# Tuning an antibody against a Roseateles DUF3297 protein

The target is a DUF3297 family protein from Roseateles, possibly just one domain of it: MTEASNKPALPDHLSIDPRSPHHVAAVFEHDIGILFNGKERVDVEEYCISEGWVKVPAGRTVDRKGRPLLMKLKGKVEAFYK

The starting design is an antibody Fv: VH: QVQLVQSGSELKKPGASVKVSCKASGYNIYSHGMNWVRQAPGQGLEWMGWINPLSGKPTYAQGFTGRFVFSLDTSVSTAYLQISSLKAEDTAVYYCARVMREGFGLSYRHGPMDVWGQGTTVTVSS VL: DIQMTQSPSTLSASVGDRVTITCRASQSISNYLAWYQQKPGKAPKLLIYKASTLQSGVPSRFSGSGSGTEFTLTISSLQPDDFATYYCQQYNSYPRTFGQGTKLEIK

Structure prediction before any mutation:
Amino acid sequence: MTEASNKPALPDHLSIDPRSPHHVAAVFEHDIGILFNGKERVDVEEYCISEGWVKVPAGRTVDRKGRPLLMKLKGKVEAFYK
Amino acid sequence: QVQLVQSGSELKKPGASVKVSCKASGYNIYSHGMNWVRQAPGQGLEWMGWINPLSGKPTYAQGFTGRFVFSLDTSVSTAYLQISSLKAEDTAVYYCARVMREGFGLSYRHGPMDVWGQGTTVTVSS
Amino acid sequence: DIQMTQSPSTLSASVGDRVTITCRASQSISNYLAWYQQKPGKAPKLLIYKASTLQSGVPSRFSGSGSGTEFTLTISSLQPDDFATYYCQQYNSYPRTFGQGTKLEIK
Repeated sequence: MTEASNKPALPDHLSIDPRSPHHVAAVFEHDIGILFNGKERVDVEEYCISEGWVKVPAGRTVDRKGRPLLMKLKGKVEAFYK
Repeated sequence: QVQLVQSGSELKKPGASVKVSCKASGYNIYSHGMNWVRQAPGQGLEWMGWINPLSGKPTYAQGFTGRFVFSLDTSVSTAYLQISSLKAEDTAVYYCARVMREGFGLSYRHGPMDVWGQGTTVTVSS
Repeated sequence: DIQMTQSPSTLSASVGDRVTITCRASQSISNYLAWYQQKPGKAPKLLIYKASTLQSGVPSRFSGSGSGTEFTLTISSLQPDDFATYYCQQYNSYPRTFGQGTKLEIK
């Protein structure tokens, strides 16, 4: 039976930040694609499908630790395993 | 602007240890894997391995499984290479290099090296 | 481990020449092949990935081709700034492996 593979369902809300309450470590063992308004984005840090947004780096602005500030883009979000 | 800035050159005696730092800015260090690459004087590039930024798990190439330790401190956006029991043949330039991301998740470990640190020269001599 | 073999090891050429550097993999790596340029005293710089995709900011005189086991890097009209050592690297499999390098000398 091959349907018992092993990939957990992708959550509605997911963050790559390991300190986020929306971080689900098991899904990040797999390659994940994100479509935003039908186009793949490779810079997504967090998404929510039901609320329809992604968070991406906000250009050149960084905090004191050199981390980019994130901006929320509203639109249609689809997540899938590659 | 994405940058990797490495610590300065080191002159060491055999048997000593060294810890090379690689500070990331312009991106979240947990969002991309980090490679370490060695270049001995006059020689080509040699992949030493990489560290998974989410699990903290290093993967070492054969030949680098003993005295070499990769680590990561995401609170200060810094990756580290520690080399213990230094030998003359460890004399080289050591680079950190970010894995290019082509998606989310596993993609931070599958890609070429799109951003490189400037290199840290470690010289081991009596 | 996948061995990457570059040829030639050293190439002398004049400004304006078309030059080609080849890279052969010991087994198929699909299109997971990158090219790097390294100038003396500097870190490598990514030029091309996925065998043929030009990295942002890289001059269009650079191009890549190939798939499977045989790959080429071409510089269509050599410029003085192109004096460097060039490395191919596969990222299909672990361990990642580099070619031995090609030193391009400009006269």

H: and L: mark the heavy and light chains, each numbered sequentially, and unprefixed residues belong to the target. All structures and binding effects here are computed, with a model scoring each interface in place of measurement.

The heavy chain makes the contacts. In CDR-H3, H:F104 nestles among L14, I16, F28, I32, I34, V44 and Y47, while H:R101 forms a salt bridge with E45. CDR-H1 adds hydrogen bonds to E45, D17 and G66, and H:L54 in CDR-H2 rests against P18, H23 and F28.

## 1. H:G103D

Problem: Can this CDR-H3 glycine become an aspartate?

Solution: H:G103D is inferior by the score. The glycine grazes I32, V42 and K82, but the variant has no reliable pose. The loop, as it stands, may struggle to accommodate the side chain.

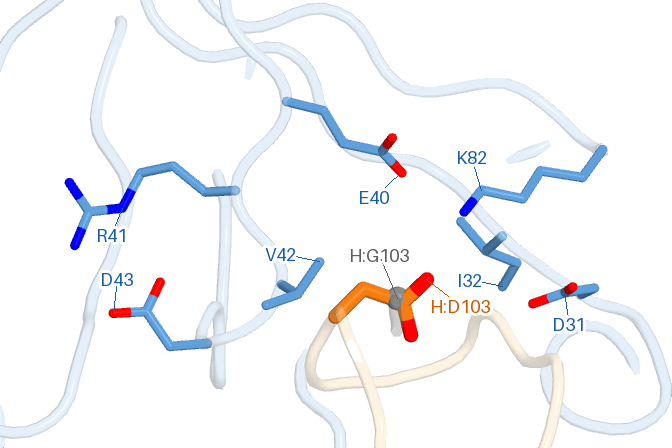
H:G103D overlaid on the earlier pose near I32, V42 and K82, with the old side chain gray, the new one orange and target residues blue. In every panel, a dashed line is a polar contact in that particular model; the discussion ignores those that don't recur across predictions.

## 2. H:L54V

Problem: What does a shorter side chain do in CDR-H2?

Solution: With H:L54V, predicted affinity decreases. Leucine packs against P18, H23 and F28, whereas valine only skims I16, P18 and H23, probably for lack of reach. H:F104 gains contact with S15, but H:S31 and H:R101 lose their bonds to E45.

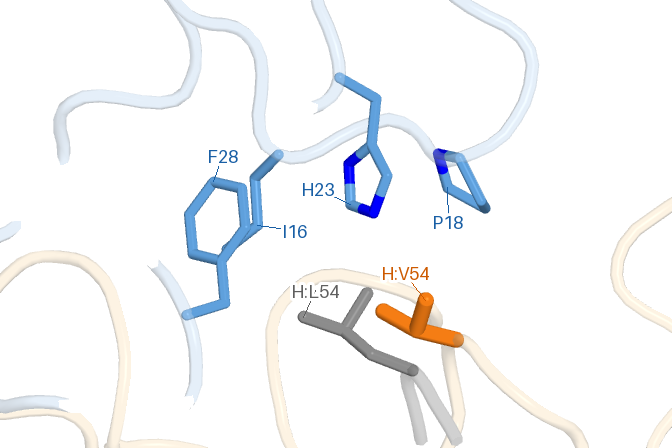
H:L54V beside I16, P18, H23 and F28.

## 3. H:R101Y and H:S107R

Problem: Can an arginine move along CDR-H3?

Solution: H:R101Y with H:S107R scores as inferior, and no dependable pose emerges. H:S107 only brushed D31, but H:R101 bonded to E45 and the backbone of V42 and V44. Tyrosine cannot make that salt bridge, a plausible cost, though neither mutation is isolated.

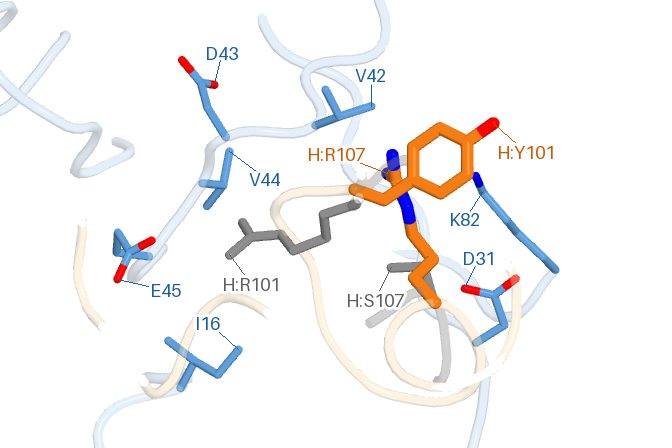
H:R101Y and H:S107R overlaid on the earlier pose near D31, V42, V44 and E45.

## 4. H:N28Q and H:R101N

Problem: How do two new amides fare around E45?

Solution: Predicted affinity falls with H:N28Q plus H:R101N. Both original residues bond to E45, and H:N28 also packs against R67 and P68. Extra length at one site or lost charge at the other could matter, but the pose is too uncertain to say.

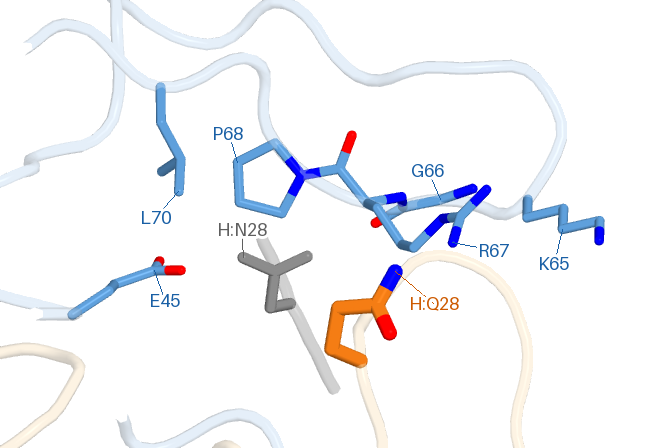
H:N28Q near E45, R67 and P68.

## 5. H:G105P

Problem: What if the residue after H:F104 becomes rigid?

Solution: By the score, H:G105P is inferior. Glycine lightly touches F28 and H30, and the proline variant cannot be placed confidently. Its ring may restrict a backbone shape needed to seat H:F104.

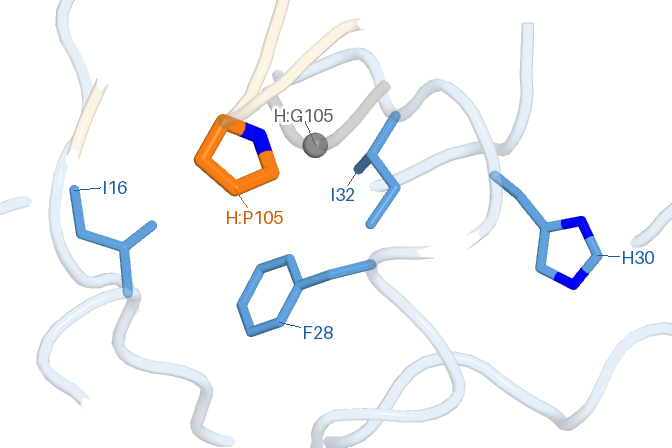
H:G105P near F28 and H30.

## 6. H:N28I and H:Y30T

Problem: Does CDR-H1 suit branched side chains?

Solution: H:N28I with H:Y30T sharply decreases predicted affinity, leaving no trustworthy pose. Isoleucine's side chain cannot hydrogen-bond to E45, and threonine lacks the ring that lay on I16, D17 and P18. Either could contribute.

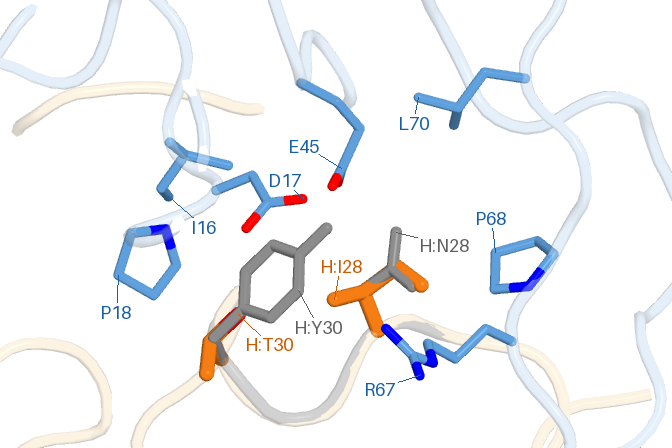
H:N28I and H:Y30T overlaid on the earlier pose near I16, D17, P18 and E45.

## 7. H:E102D

Problem: What happens when this CDR-H3 acid is shortened?

Solution: H:E102D is superior by the score and becomes the best design so far. Both residues hydrogen-bond to K82 through their own backbone, so the contacts do not explain the gain.

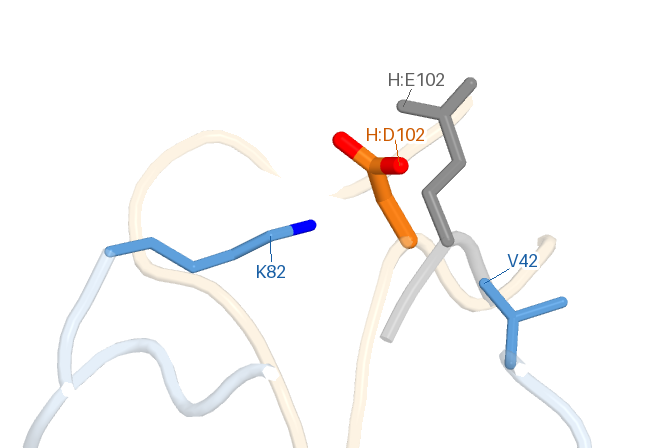
H:E102D beside V42 and K82.

## 8. H:N28S and L:Y94L

Problem: How do smaller residues in CDR-H1 and CDR-L3 behave?

Solution: Together, H:N28S and L:Y94L are far inferior by the score. Serine gives up asparagine's hydrogen bond to E45 and its packing on P68. Neither light-chain residue contacts the target consistently, which points toward H:N28S without ruling out an indirect effect of L:Y94L.

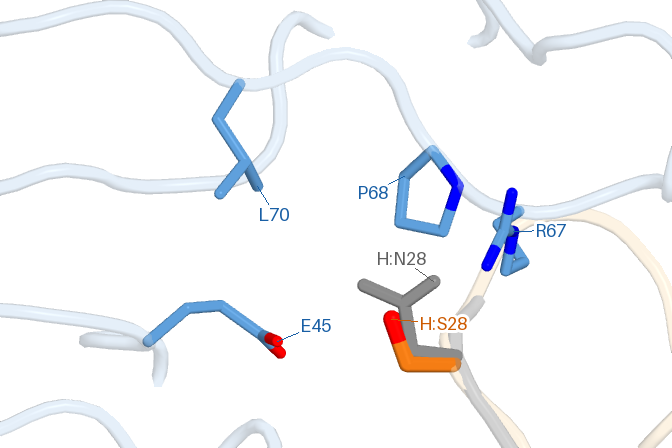
H:N28S beside E45, R67 and P68.

## 9. H:G103I

Problem: Is a hydrophobic side chain welcome just before H:F104?

Solution: Predicted affinity drops steeply with H:G103I, and the pose becomes uncertain. Glycine sits lightly against I32, E40, V42 and K82. A bulky, branched group may crowd this partly charged spot or distort the loop.

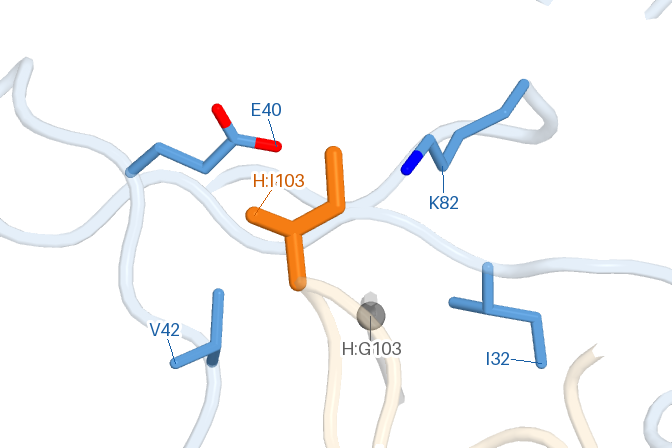
H:G103I near I32, E40, V42 and K82.

## 10. H:Y108K

Problem: What does lysine do in place of a CDR-H3 tyrosine?

Solution: H:Y108K increases predicted affinity and is carried forward. Neither residue has a persistent target contact here. Attraction to the acidic E29 and D31 is conceivable, but no direct interaction accounts for the result.

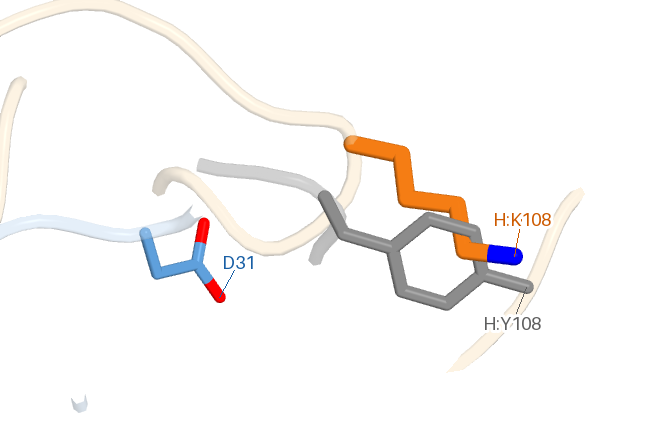
H:Y108K with D31.

## 11. H:G103D and H:L106P

Problem: How does the aspartate fare with a proline nearby?

Solution: H:G103D with H:L106P is superior by the score, and both join the best design so far. Where glycine made only glancing contacts, H:D103 forms a salt bridge with K82 and packs against D31 despite their like charges. H:L106 had by now only grazed H30, and proline grazes I16.

H:K108 also gains a hydrogen bond to the F28 backbone, and H:R109 pairs with D31, though close to the positive K82. Proline may reshape the loop, but H:D102 and H:K108 are also new since design 1, so it cannot take sole credit for the reversal.

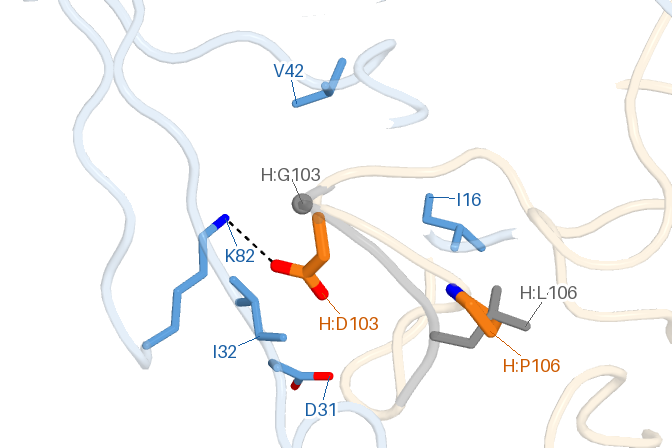
H:G103D and H:L106P among I16, D31, I32 and K82.

## 12. H:F104Y

Problem: What does a hydroxyl add to the central ring?

Solution: H:F104Y lowers predicted affinity. Tyrosine keeps most of the packing, losing S15 and E46, and adds hydrogen bonds to the backbone of L14, I16 and E45. These may not repay the cost of burying a polar group in a hydrophobic pocket.

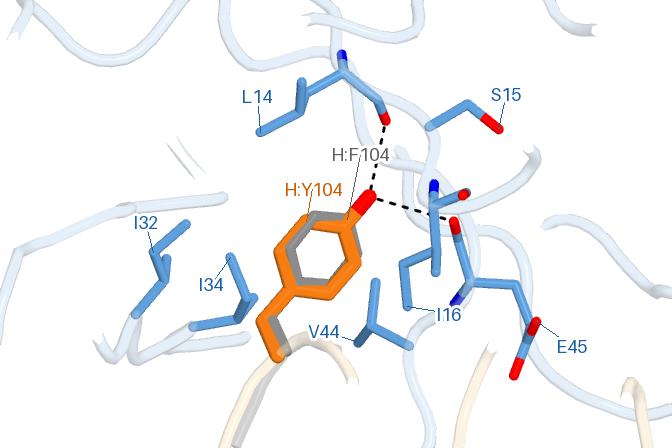
H:F104Y among L14, I16, I32, I34, V44 and E45.

## 13. H:R109K

Problem: Are the two basic residues interchangeable here?

Solution: H:R109K leaves predicted affinity about the same, and arginine stays. Lysine loses the salt bridge with D31 but also avoids the like charge of K82, so the effects may cancel.

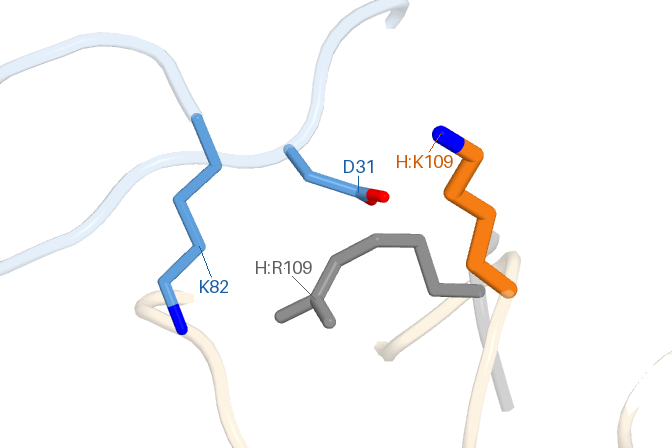
H:R109K beside D31 and K82.

## 14. H:K108Y

Problem: What if the original tyrosine returns to the altered loop?

Solution: The reversion H:K108Y is inferior by the score. Lysine bonds to the F28 backbone, packs against E29 and uses its own backbone to bond with D31, while tyrosine merely brushes E29. The bridge from H:D103 to K82 also disappears, suggesting that lysine helps position the loop.

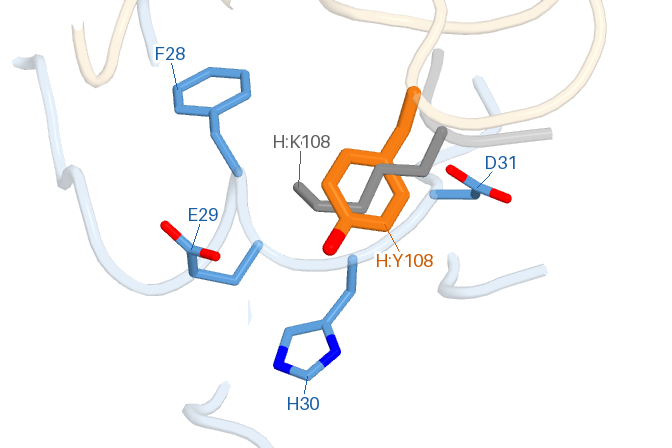
H:K108Y beside F28, E29 and D31.

## 15. H:K108F

Problem: How does a ring without the hydroxyl compare?

Solution: With H:K108F, predicted affinity decreases greatly. Lysine's hydrogen bonds give way to faint contact with F28 and D31. H:D103 again loses its salt bridge, and H:L54 loses contact with I16. This site seems to prefer a flexible, charged donor to either ring.

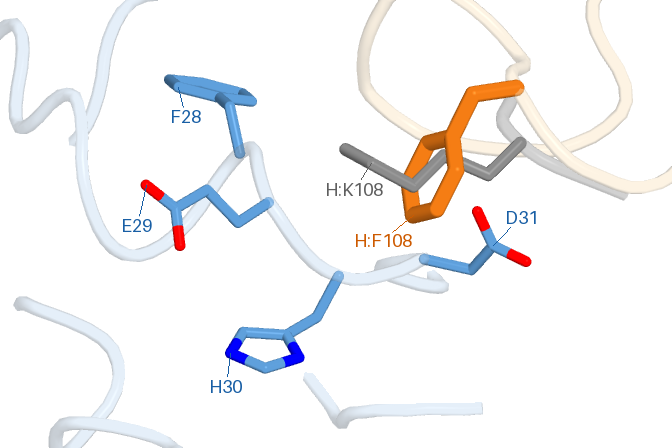
H:K108F beside F28, E29 and D31.

## 16. H:Y30H

Problem: Can a smaller ring serve in CDR-H1?

Solution: H:Y30H is comparable by the score, and tyrosine is retained. Histidine still packs against I16, D17 and P18 but drops the hydrogen bond to D17, and H:D103 loses its bridge to K82. Neither bond appears essential by itself.

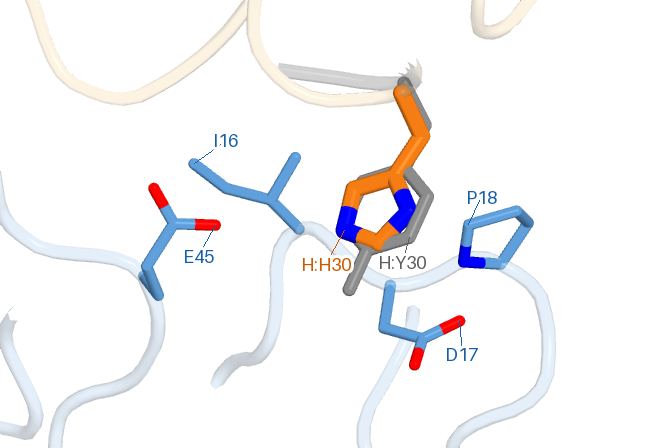
H:Y30H against I16, D17 and P18.

## What the target wants

The best design overall is design 11, carrying H:E102D, H:G103D, H:L106P and H:Y108K. It is far superior to the start by the score, with a confidently modelled interface.

Its sequence is: VH: QVQLVQSGSELKKPGASVKVSCKASGYNIYSHGMNWVRQAPGQGLEWMGWINPLSGKPTYAQGFTGRFVFSLDTSVSTAYLQISSLKAEDTAVYYCARVMRDDFGPSKRHGPMDVWGQGTTVTVSS VL: DIQMTQSPSTLSASVGDRVTITCRASQSISNYLAWYQQKPGKAPKLLIYKASTLQSGVPSRFSGSGSGTEFTLTISSLQPDDFATYYCQQYNSYPRTFGQGTKLEIK

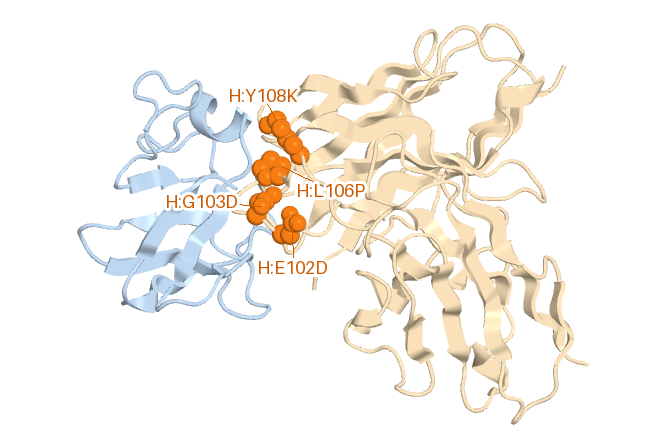
The final complex, with the target pale blue, the binder pale orange and the changed side chains as orange spheres.

The predictions favor a nonpolar ring at H:F104 for the central pocket, leucine's reach at H:L54 and a ring at H:Y30, where histidine also serves. Around E45, they support keeping H:N28 and H:R101, although these were only changed in paired mutations.

Along CDR-H3, they favor the shorter acid H:D102, the H:D103 and H:P106 combination, and the hydrogen-bonding lysine H:K108. Either basic residue can replace the other at H:R109. They disfavor a hydroxyl in the central pocket, valine at H:L54, proline at H:G105, aromatic rings in place of H:K108, and isoleucine, or aspartate in the otherwise unchanged loop, in place of H:G103.